Side-chain preferences of a nanobody modelled against a Rotaria kinase

The surface covered by the starting nanobody was largely helical, with glutamate, lysine and arginine side chains lying among aromatic and aliphatic ones. It belonged to a kinase from Rotaria sp. Silwood1. All structures and binding changes described here were computed, and none was measured in the laboratory.

Target sequence: MSKINPWSLQLCKKQAEKIYRQLIGDENVTVPQKYILLENVTARFRYPCILDLKMGIRQYADIDSDKKRQSKIQKCETSTSSTLGVRLCGMQVYQVDSGRYMFTDKYRGRILTIDGFRSALVQFFDNGRTKRLDVLPGIIERLESLYETISSLPKYRFYSGSLLIVYDGLPQSNLIDVRMIDFAHSIYAPMTDETSASNNHIGPDKGYLFGLERLIVVLKDILNEEKKSLATINIDN

Starting nanobody: QVQLVESGGGLVQAGGSLRLSCAASGFTFEDHRMAWYRQAPGKEREWVAAIFFSGSSTKYADSVKGRFTISRDNAKNTVYLQMNSLKPEDTAVYYCYVLTVDDYWGQGTQVTVSA

Co-folded model of the target and the binder:
Amino acid sequence: MSKINPWSLQLCKKQAEKIYRQLIGDENVTVPQKYILLENVTARFRYPCILDLKMGIRQYADIDSDKKRQSKIQKCETSTSSTLGVRLCGMQVYQVDSGRYMFTDKYRGRILTIDGFRSALVQFFDNGRTKRLDVLPGIIERLESLYETISSLPKYRFYSGSLLIVYDGLPQSNLIDVRMIDFAHSIYAPMTDETSASNNHIGPDKGYLFGLERLIVVLKDILNEEKKSLATINIDN
Amino acid sequence: QVQLVESGGGLVQAGGSLRLSCAASGFTFEDHRMAWYRQAPGKEREWVAAIFFSGSSTKYADSVKGRFTISRDNAKNTVYLQMNSLKPEDTAVYYCYVLTVDDYWGQGTQVTVSA
């Protein structure tokens, strides 16, 4: 019998299926593979708070059909993907007072402005009573380590890749995870490009790295602003 | 226009120290990770160290851990590489690097470590 909580499994399964259907219209990609990955990521969390981000400025692969390519270009041009290199695809946040999850779907995420994206990230850390600033430093450290890893992988591209940020909604838990998923469109350039016709395959994935850095900037800004707010209250007249 | 200008290279004996500087302009310096790379004759360019904004998070290649220290001064738009306990294998041209929407490299500064 699995160590996975059956209620957590059912929630992760429903959330992953919903997000998957909303993000990818390609019926060739199997839904069960994404459910199994999400089960493994969230199995050790009591109340998994999950942030699903789409990374990069370019999110179509060279092998995508013309129709699929145009759809992905439209999504990038009309969202924070074109400005920040990252957009919100969905999130769930455990609310300590109600014992229920707050959700944001990909359609709300896709239309966010830069300020809206920042506000959504603040909401991701807001459990209805406090902001979980305690998990932010660890998440940022994991993102910086991921940046260095991707920087060391020339000729790899992570088009349409998802980045999951997870923390435990149980207030006294400091458990976190940061994980890349959804590798269906990842490409190793030496296998697909014998010519120098595409500069996109020279060096590491610059679009992914750009989005990752913008995400880290936003998260550090959130941490700094919330610390200033606490310091102002403590100066209490 | 992004510009990166390295300085501080030179000739030093093994066991010695050098401090490299990189003056940056043309972008919001405090919002970007800065890095040092180096290239020895006949070898590919290799990553040496990186520093994220505010200076609190640094990463180093294994070959330089404990000997090199990267730092930054956001008020001066300058990143530094303090190189201690230098070895002949540290001989290389050292490059300052930033990735904004595109990547940018300085022209490099030569470091030569004699036996």
């Amino acid at each position: 019998m699995s160590k996975i909580n059956p209620w957590s499994l059912q929630l992760c399964k429903k959330q992953a299926e919903k997000i998957y259907r909303q993000l990818i219209g390609d019926e060739n990609v199997t839904v069960p593979q994404k459910y199994i990955l999400l089960e493994n990521v969230t199995a050790r969390f009591r109340y998994p708070c999950i942030l699903d981000l789409k990374m990069g400025i370019r999110q179509y692969a060279d092998i995508d059909s013309d129709k699929k390519r145009q759809s992905k270009i439209q999504k990038c041009e009309t969202s924070t993907s074109s400005t920040l290199g990252v957009r919100l695809c969905g999130m769930q946040v455990y609310q300590v007072d109600s014992g229920r999850y707050m959700f944001t779907d990909k359609y709300r995420g896709r239309i966010l402005t830069i300020d809206g994206f920042r506000s959504a990230l603040v909401q991701f850390f807001d459990n209805g009573r406090t902001k979980r600033l305690d998990v932010l430093p660890g998440i940022i450290e994991r993102l910086e380590s991921l940046y260095e890893t991707i920087s060391s992988l020339p000729k790899y591209r992570f088009y349409s890749g998802s980045l999951l940020i997870v923390y435990d909604g149980l207030p006294q838990s400091n458990l976190i995870d940061v994980r890349m998923i959804d590798f269906a469109h990842s490409i190793y350039a030496p296998m697909t490009d014998e010519t120098s016709a595409s500069n996109n395959h020279i060096g590491p994935d610059k679009g992914y790295l750009f989005g990752l850095e913008r995400l880290i900037v936003v998260l550090k800004d959130i941490l700094n602003e919330e610390k200033k707010s606490l310091a102002t209250i403590n100066i209490d007249n | 226009q992004v510009q990166l200008v390295e300085s501080g290279g030179g000739l030093v004996q093994a066991g010695g120290s050098l401090r490299l500087s990189c003056a940056a302009s043309g972008f919001t310096f405090e919002d970007h990770r800065m890095a040092w790379y180096r290239q020895a004759p006949g070898k590919e360019r290799e990553w040496v160290a990186a520093i994220f904004f505010s200076g609190s998070s640094t990463k180093y290649a294994d070959s330089v851990k404990g000997r090199f220290t990267i730092s930054r001064d956001n008020a001066k738009n300058t990143v530094y590489l303090q190189m201690n306990s230098l070895k002949p294998e540290d001989t290389a041209v050292y490059y300052c690097y930033v990735l904004t929407v595109d990547d940018y490299w300085g022209q490099g500064t030569q470091v030569t470590v004699s036996a």

Numbering ran sequentially along each chain, not by an antibody scheme. Each candidate was made by mutating the working design, the best nanobody up to that point.

The first candidate carried Ser56Asp, at a CDR2 position with no stable target contact. Its predicted engagement with the target weakened, and the starting nanobody was retained. The variant could not be placed reliably, and no lost contact at this position explained the decline.

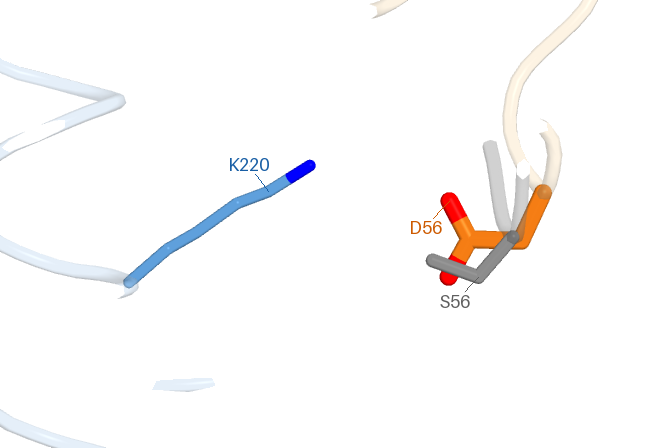
Ser56Asp is shown near target Lys220, with the old side chain gray, the new one orange and target residues blue. These views use one predicted model apiece and draw its polar contacts as dashes; the text counts only contacts that most of the models share.

Phe53Ser/Ser56Asp repeated that mutation and also removed a CDR2 ring that lay against target Glu213, Ile216, Val217 and Lys220. The prediction pointed to a large affinity gain, and this became the working design. Ser53 formed backbone and side-chain hydrogen bonds with target Lys220, while Asp56 made no lasting contact. Since Ser56Asp alone had been unfavorable, Phe53Ser appeared responsible, perhaps because a small polar residue suited the lysine better than a bulky ring.

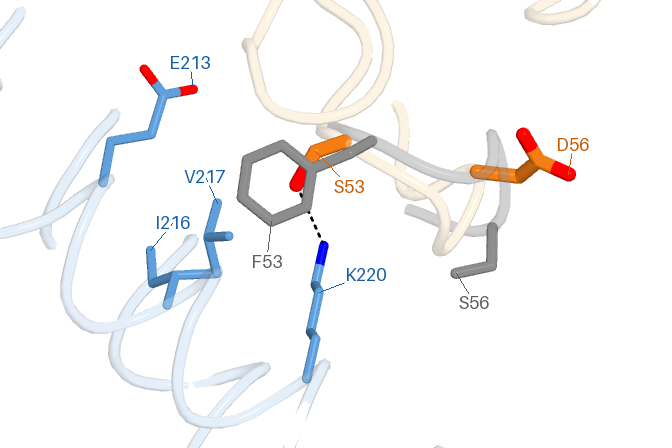
Phe53Ser/Ser56Asp is shown with target Glu213, Ile216, Val217 and Lys220.

Phe52Ile/Ser57Trp/Val101Ser spanned two loops. In CDR2, Phe52 had rested on target Glu144, Tyr147 and Glu148, and Ser57 had hydrogen-bonded to Glu144; in CDR3, Val101 had touched target Phe210. Predicted binding seemed far weaker than for the working design, which was kept. No dependable complex emerged, and the effects of the three mutations could not be separated.

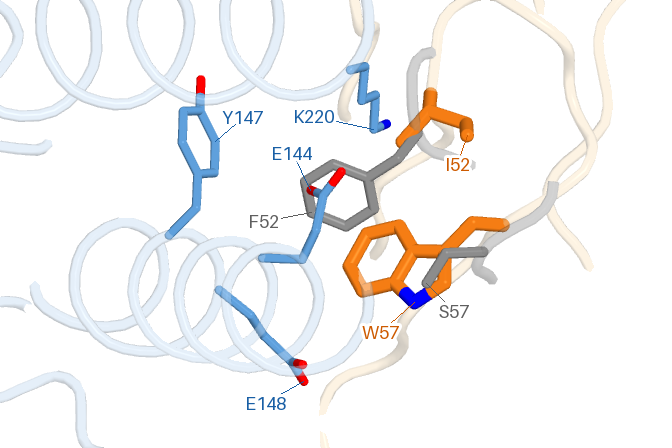
Phe52Ile and Ser57Trp are shown with target Glu144, Tyr147, Glu148 and Lys220.

Ala50Thr/Val101Phe enlarged both a CDR2 alanine that grazed target Glu148 and the valine beside target Phe210. Modelled engagement faded sharply, and the pair was discarded. Crowding at either site was plausible, but there was no reliable structure to confirm it.

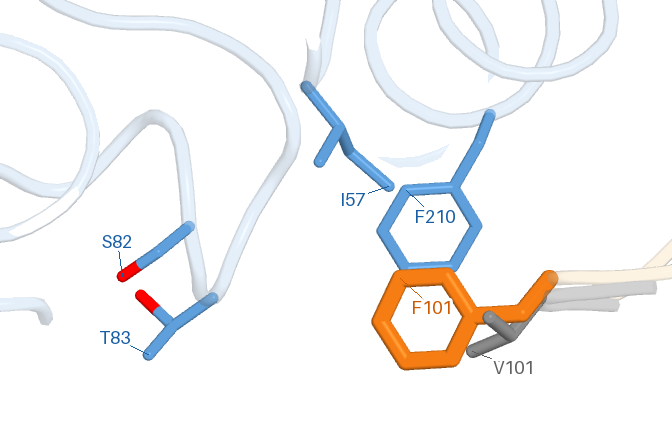
Val101Phe is overlaid on the earlier pose, with target Ile57, Ser82, Thr83 and Phe210.

Phe52Ile/Gly55Ile replaced the ring on target Glu144, Tyr147 and Glu148, along with a CDR2 glycine that had no regular partner. A large affinity loss was predicted, and neither mutation was kept. The binding mode was unresolved; lost aromatic packing or a less flexible loop could have contributed.

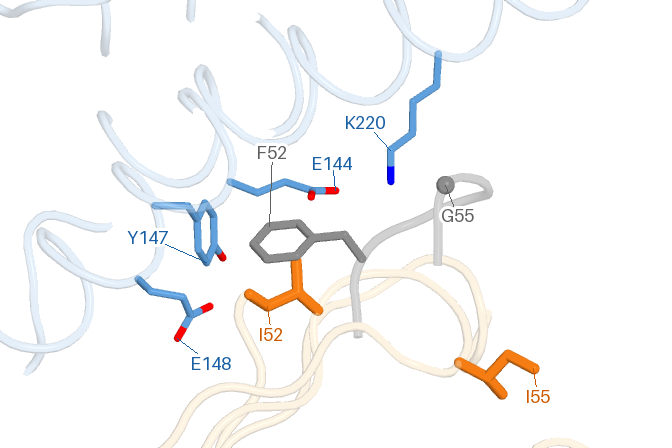
Phe52Ile/Gly55Ile is shown with target Glu144, Tyr147, Glu148 and Lys220.

Phe52Tyr/Ser57Lys/Leu99Tyr added a hydroxyl to that ring, replaced the serine bonded to target Glu144, and enlarged a CDR3 leucine seated on target Lys206 and Leu209. Computed binding fell far below that of the working design, which stood. No credible pose was found, so any benefit from placing lysine near the glutamates was apparently insufficient in this combination.

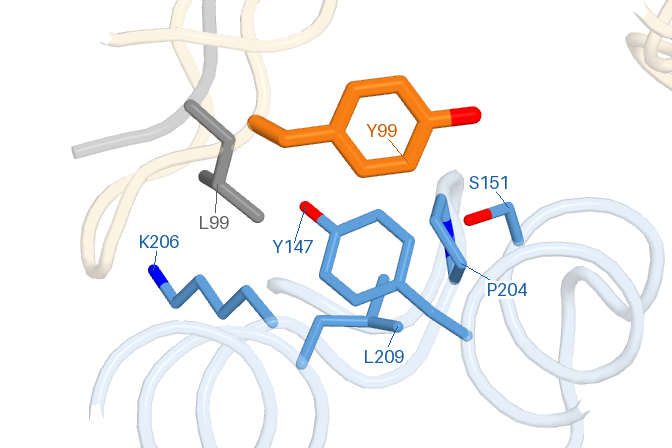
Leu99Tyr is shown with target Tyr147, Ser151, Pro204, Lys206 and Leu209.

Leu99Tyr/Asp103Ser changed two CDR3 residues that lay against target Lys206, the aspartate also forming a salt bridge with it. Expected engagement dropped steeply, and the candidate was set aside. Its position on the target was uncertain, leaving both added bulk and lost charge pairing as possible causes.

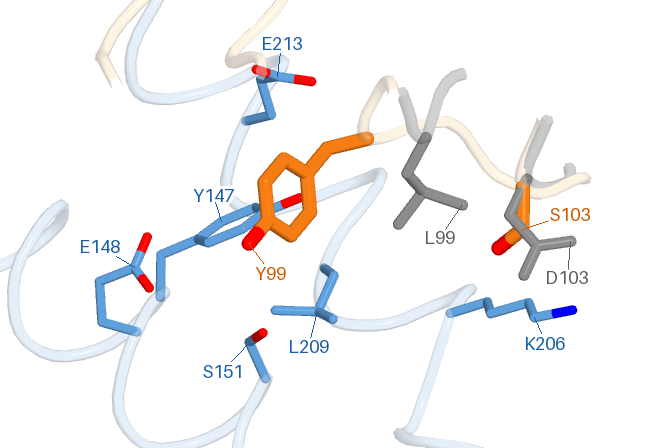
Leu99Tyr/Asp103Ser is overlaid on the earlier pose, with target residues including Tyr147, Lys206 and Leu209.

Ala50Leu/Phe52Tyr enlarged the alanine at the edge of target Glu148 and the ring covering that same glutamate. The calculation flagged a large affinity loss, leaving the working design unchanged. No trustworthy arrangement resulted, possibly because there was little spare room against this helix.

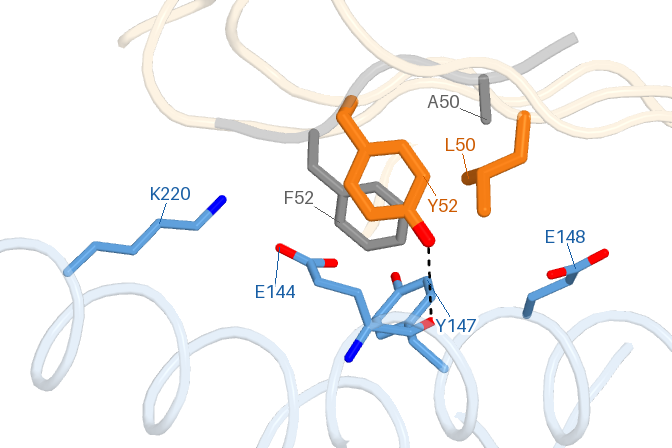
Ala50Leu/Phe52Tyr is shown with target Glu144, Tyr147, Glu148 and Lys220.

Val101Arg put a long, charged side chain in place of the valine on target Phe210. Predicted binding seemed stronger, and the candidate became the working design. Arg101 still lay against Phe210 and also hydrogen-bonded to the backbone of target Ser82 and Thr83. Its aliphatic stem probably stood in for valine while its tip reached new partners, apparently outweighing the loss of a hydrogen bond from binder Ser53 to target Lys220.

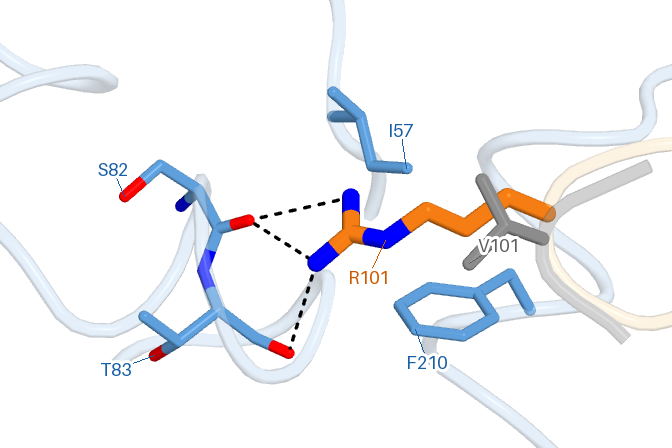
Val101Arg is shown with target Ile57, Ser82, Thr83 and Phe210.

Arg33Leu/Phe52Arg/Ser53Trp included a CDR1 arginine that lay on target Tyr147, formed a salt bridge with Glu148 and made a backbone hydrogen bond with Glu213. Binder Phe52 had shared Tyr147 and Glu148, while Ser53 only brushed target Val217 and Lys220. Modelled engagement weakened greatly, and the mutations were dropped. The nanobody shifted, with Arg52 pairing with target Glu141, Glu144 and Glu148, and Leu33 and Trp53 both meeting Tyr147. Framework residues gained contacts, but binder Asp31, Ser57 and Arg101 lost their hydrogen bonds to target Arg214, Glu144 and Ser82, respectively. The new salt bridges seemingly could not replace the original arrangement.

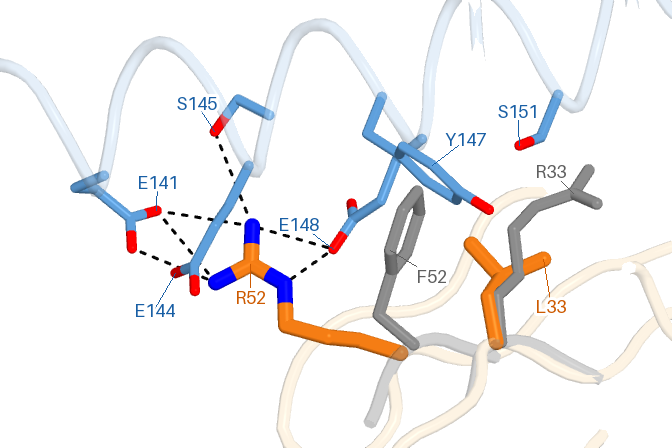
Phe52Arg and Arg33Leu are shown with the old binder overlaid on the new pose, beside target Glu141, Glu144, Tyr147, Glu148 and Ser151.

Leu99Trp altered only the leucine on target Lys206 and Leu209. The prediction indicated a large affinity loss, so leucine stayed. The variant had no well-defined placement, and the likeliest inference was that the indole was too large for the site.

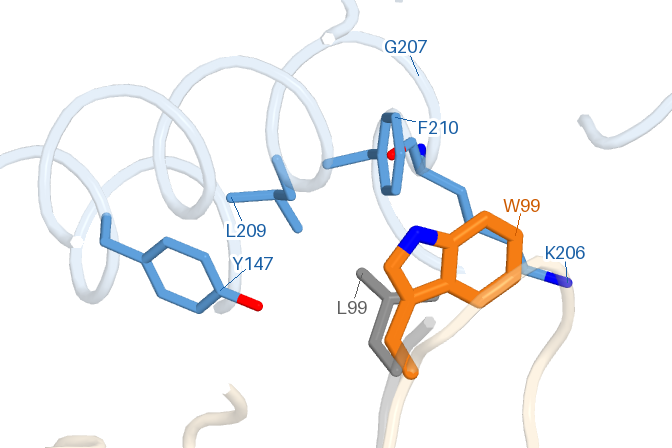
Leu99Trp is overlaid on the earlier pose, with target Tyr147, Lys206, Gly207, Leu209 and Phe210.

Ser54Gly/Lys59Arg/Asp103Ile changed a CDR2 serine without a stable partner, a CDR2 lysine lying on target Glu148, and the aspartate paired with target Lys206. Computed binding seemed stronger, and all three entered the working design. Arg59 kept the Glu148 contact and added a salt bridge to target Glu141, Ile103 settled against target Pro204 and Lys206, and Gly54 remained unengaged. The new charge pair and nonpolar packing may both have helped, but neither was tested alone.

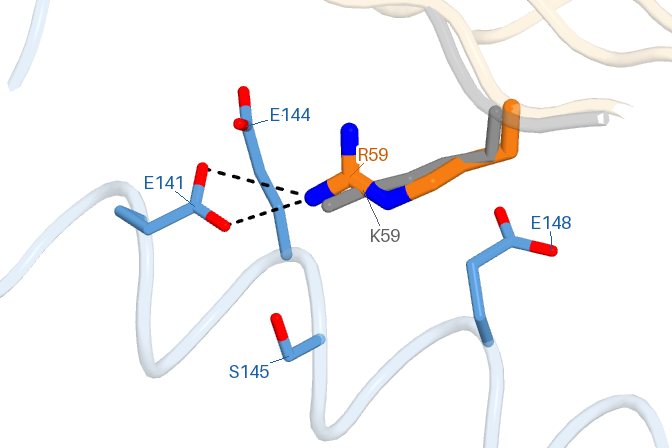
Lys59Arg is shown with target Glu141, Glu144, Ser145 and Glu148.

Phe52Ile, now on its own, removed the ring from target Glu144, Tyr147 and Glu148. Predicted engagement fell sharply, and phenylalanine was retained. Ile52 merely skimmed target Glu144 and Lys220, and the nanobody moved: its Arg33 exchanged the Glu148 salt bridge for others with Glu144 and Glu213, and its Asp31 left target Arg214 and Val217. The flat ring thus appeared to hold CDR1 in register as well.

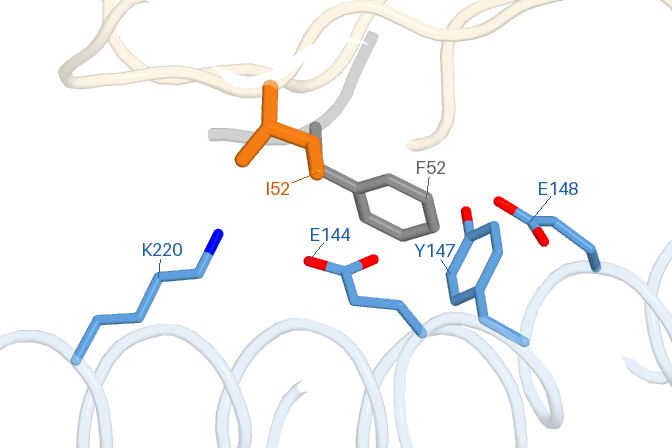
Phe52Ile is shown with target Glu144, Tyr147, Glu148 and Lys220.

Asp31Tyr/Phe52Leu/Arg59Lys replaced the same ring, the arginine paired with target Glu141, and an aspartate that touched target Val217 and made a backbone hydrogen bond with Arg214. A large affinity loss was computed, and the working design stood. No reliable complex was obtained; losing the ring may have sufficed, although the other mutations could have contributed.

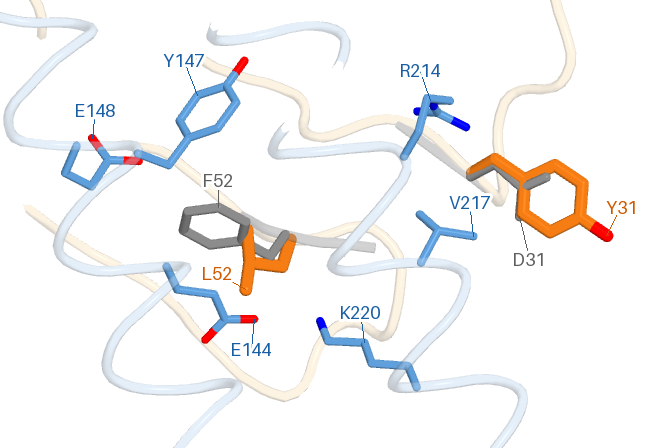
Phe52Leu and Asp31Tyr are overlaid on the earlier pose, with target Glu144, Tyr147, Glu148, Arg214 and Val217.

Phe52Ser substituted a small polar residue for the ring on target Glu144, Tyr147 and Glu148. Predicted binding seemed far weaker than for the working design, and the mutation was rejected. Ser52 made no lasting contact, the nanobody slid, and its Asp31 again parted from target Arg214 and Val217. Serine presumably offered too little surface to anchor the loop.

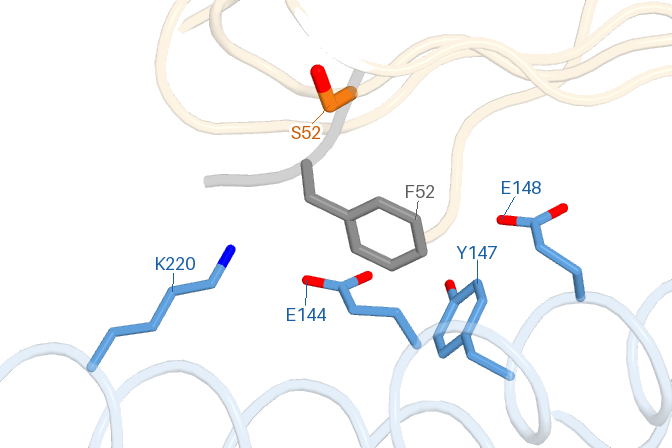
Phe52Ser is shown with target Glu144, Tyr147, Glu148 and Lys220.

The best design overall was Phe53Ser/Ser54Gly/Ser56Asp/Lys59Arg/Val101Arg/Asp103Ile, with a confidently modelled interface and predicted binding far better than at the start.

Final sequence: QVQLVESGGGLVQAGGSLRLSCAASGFTFEDHRMAWYRQAPGKEREWVAAIFSGGDSTRYADSVKGRFTISRDNAKNTVYLQMNSLKPEDTAVYYCYVLTRDIYWGQGTQVTVSA

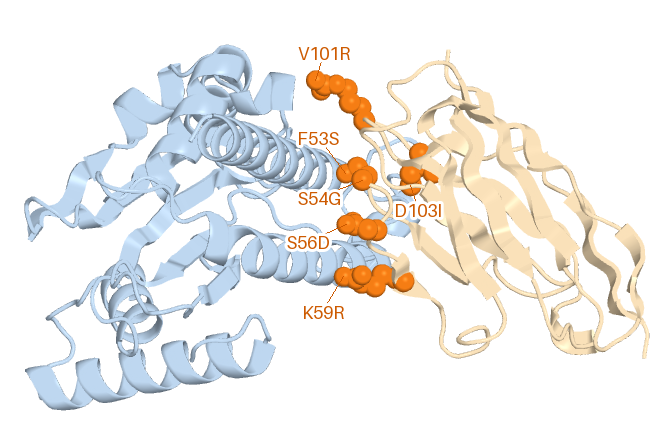
The final complex is shown with the target pale blue, the binder pale orange and side chains that differ from the start as orange spheres.

The predictions favored a binder with Phe52 and Arg33 on target Tyr147 and the neighboring glutamates, and a moderately sized aliphatic residue, Leu99, on Lys206 and Leu209. They preferred a small polar residue at binder position 53, facing Lys220, and an arginine at 101 that covered Phe210 while reaching the target backbone. Arg59 and Ile103 were favored as part of a group with Gly54. Binder Asp31, Ser57 and Asp102 completed the interface through polar contacts with target Arg214, Glu144 and Lys206, respectively. The predictions argued against replacing Phe52 or placing a large aromatic at 99 and, less certainly because these changes always came with others, against enlarging Ala50 or Ser57.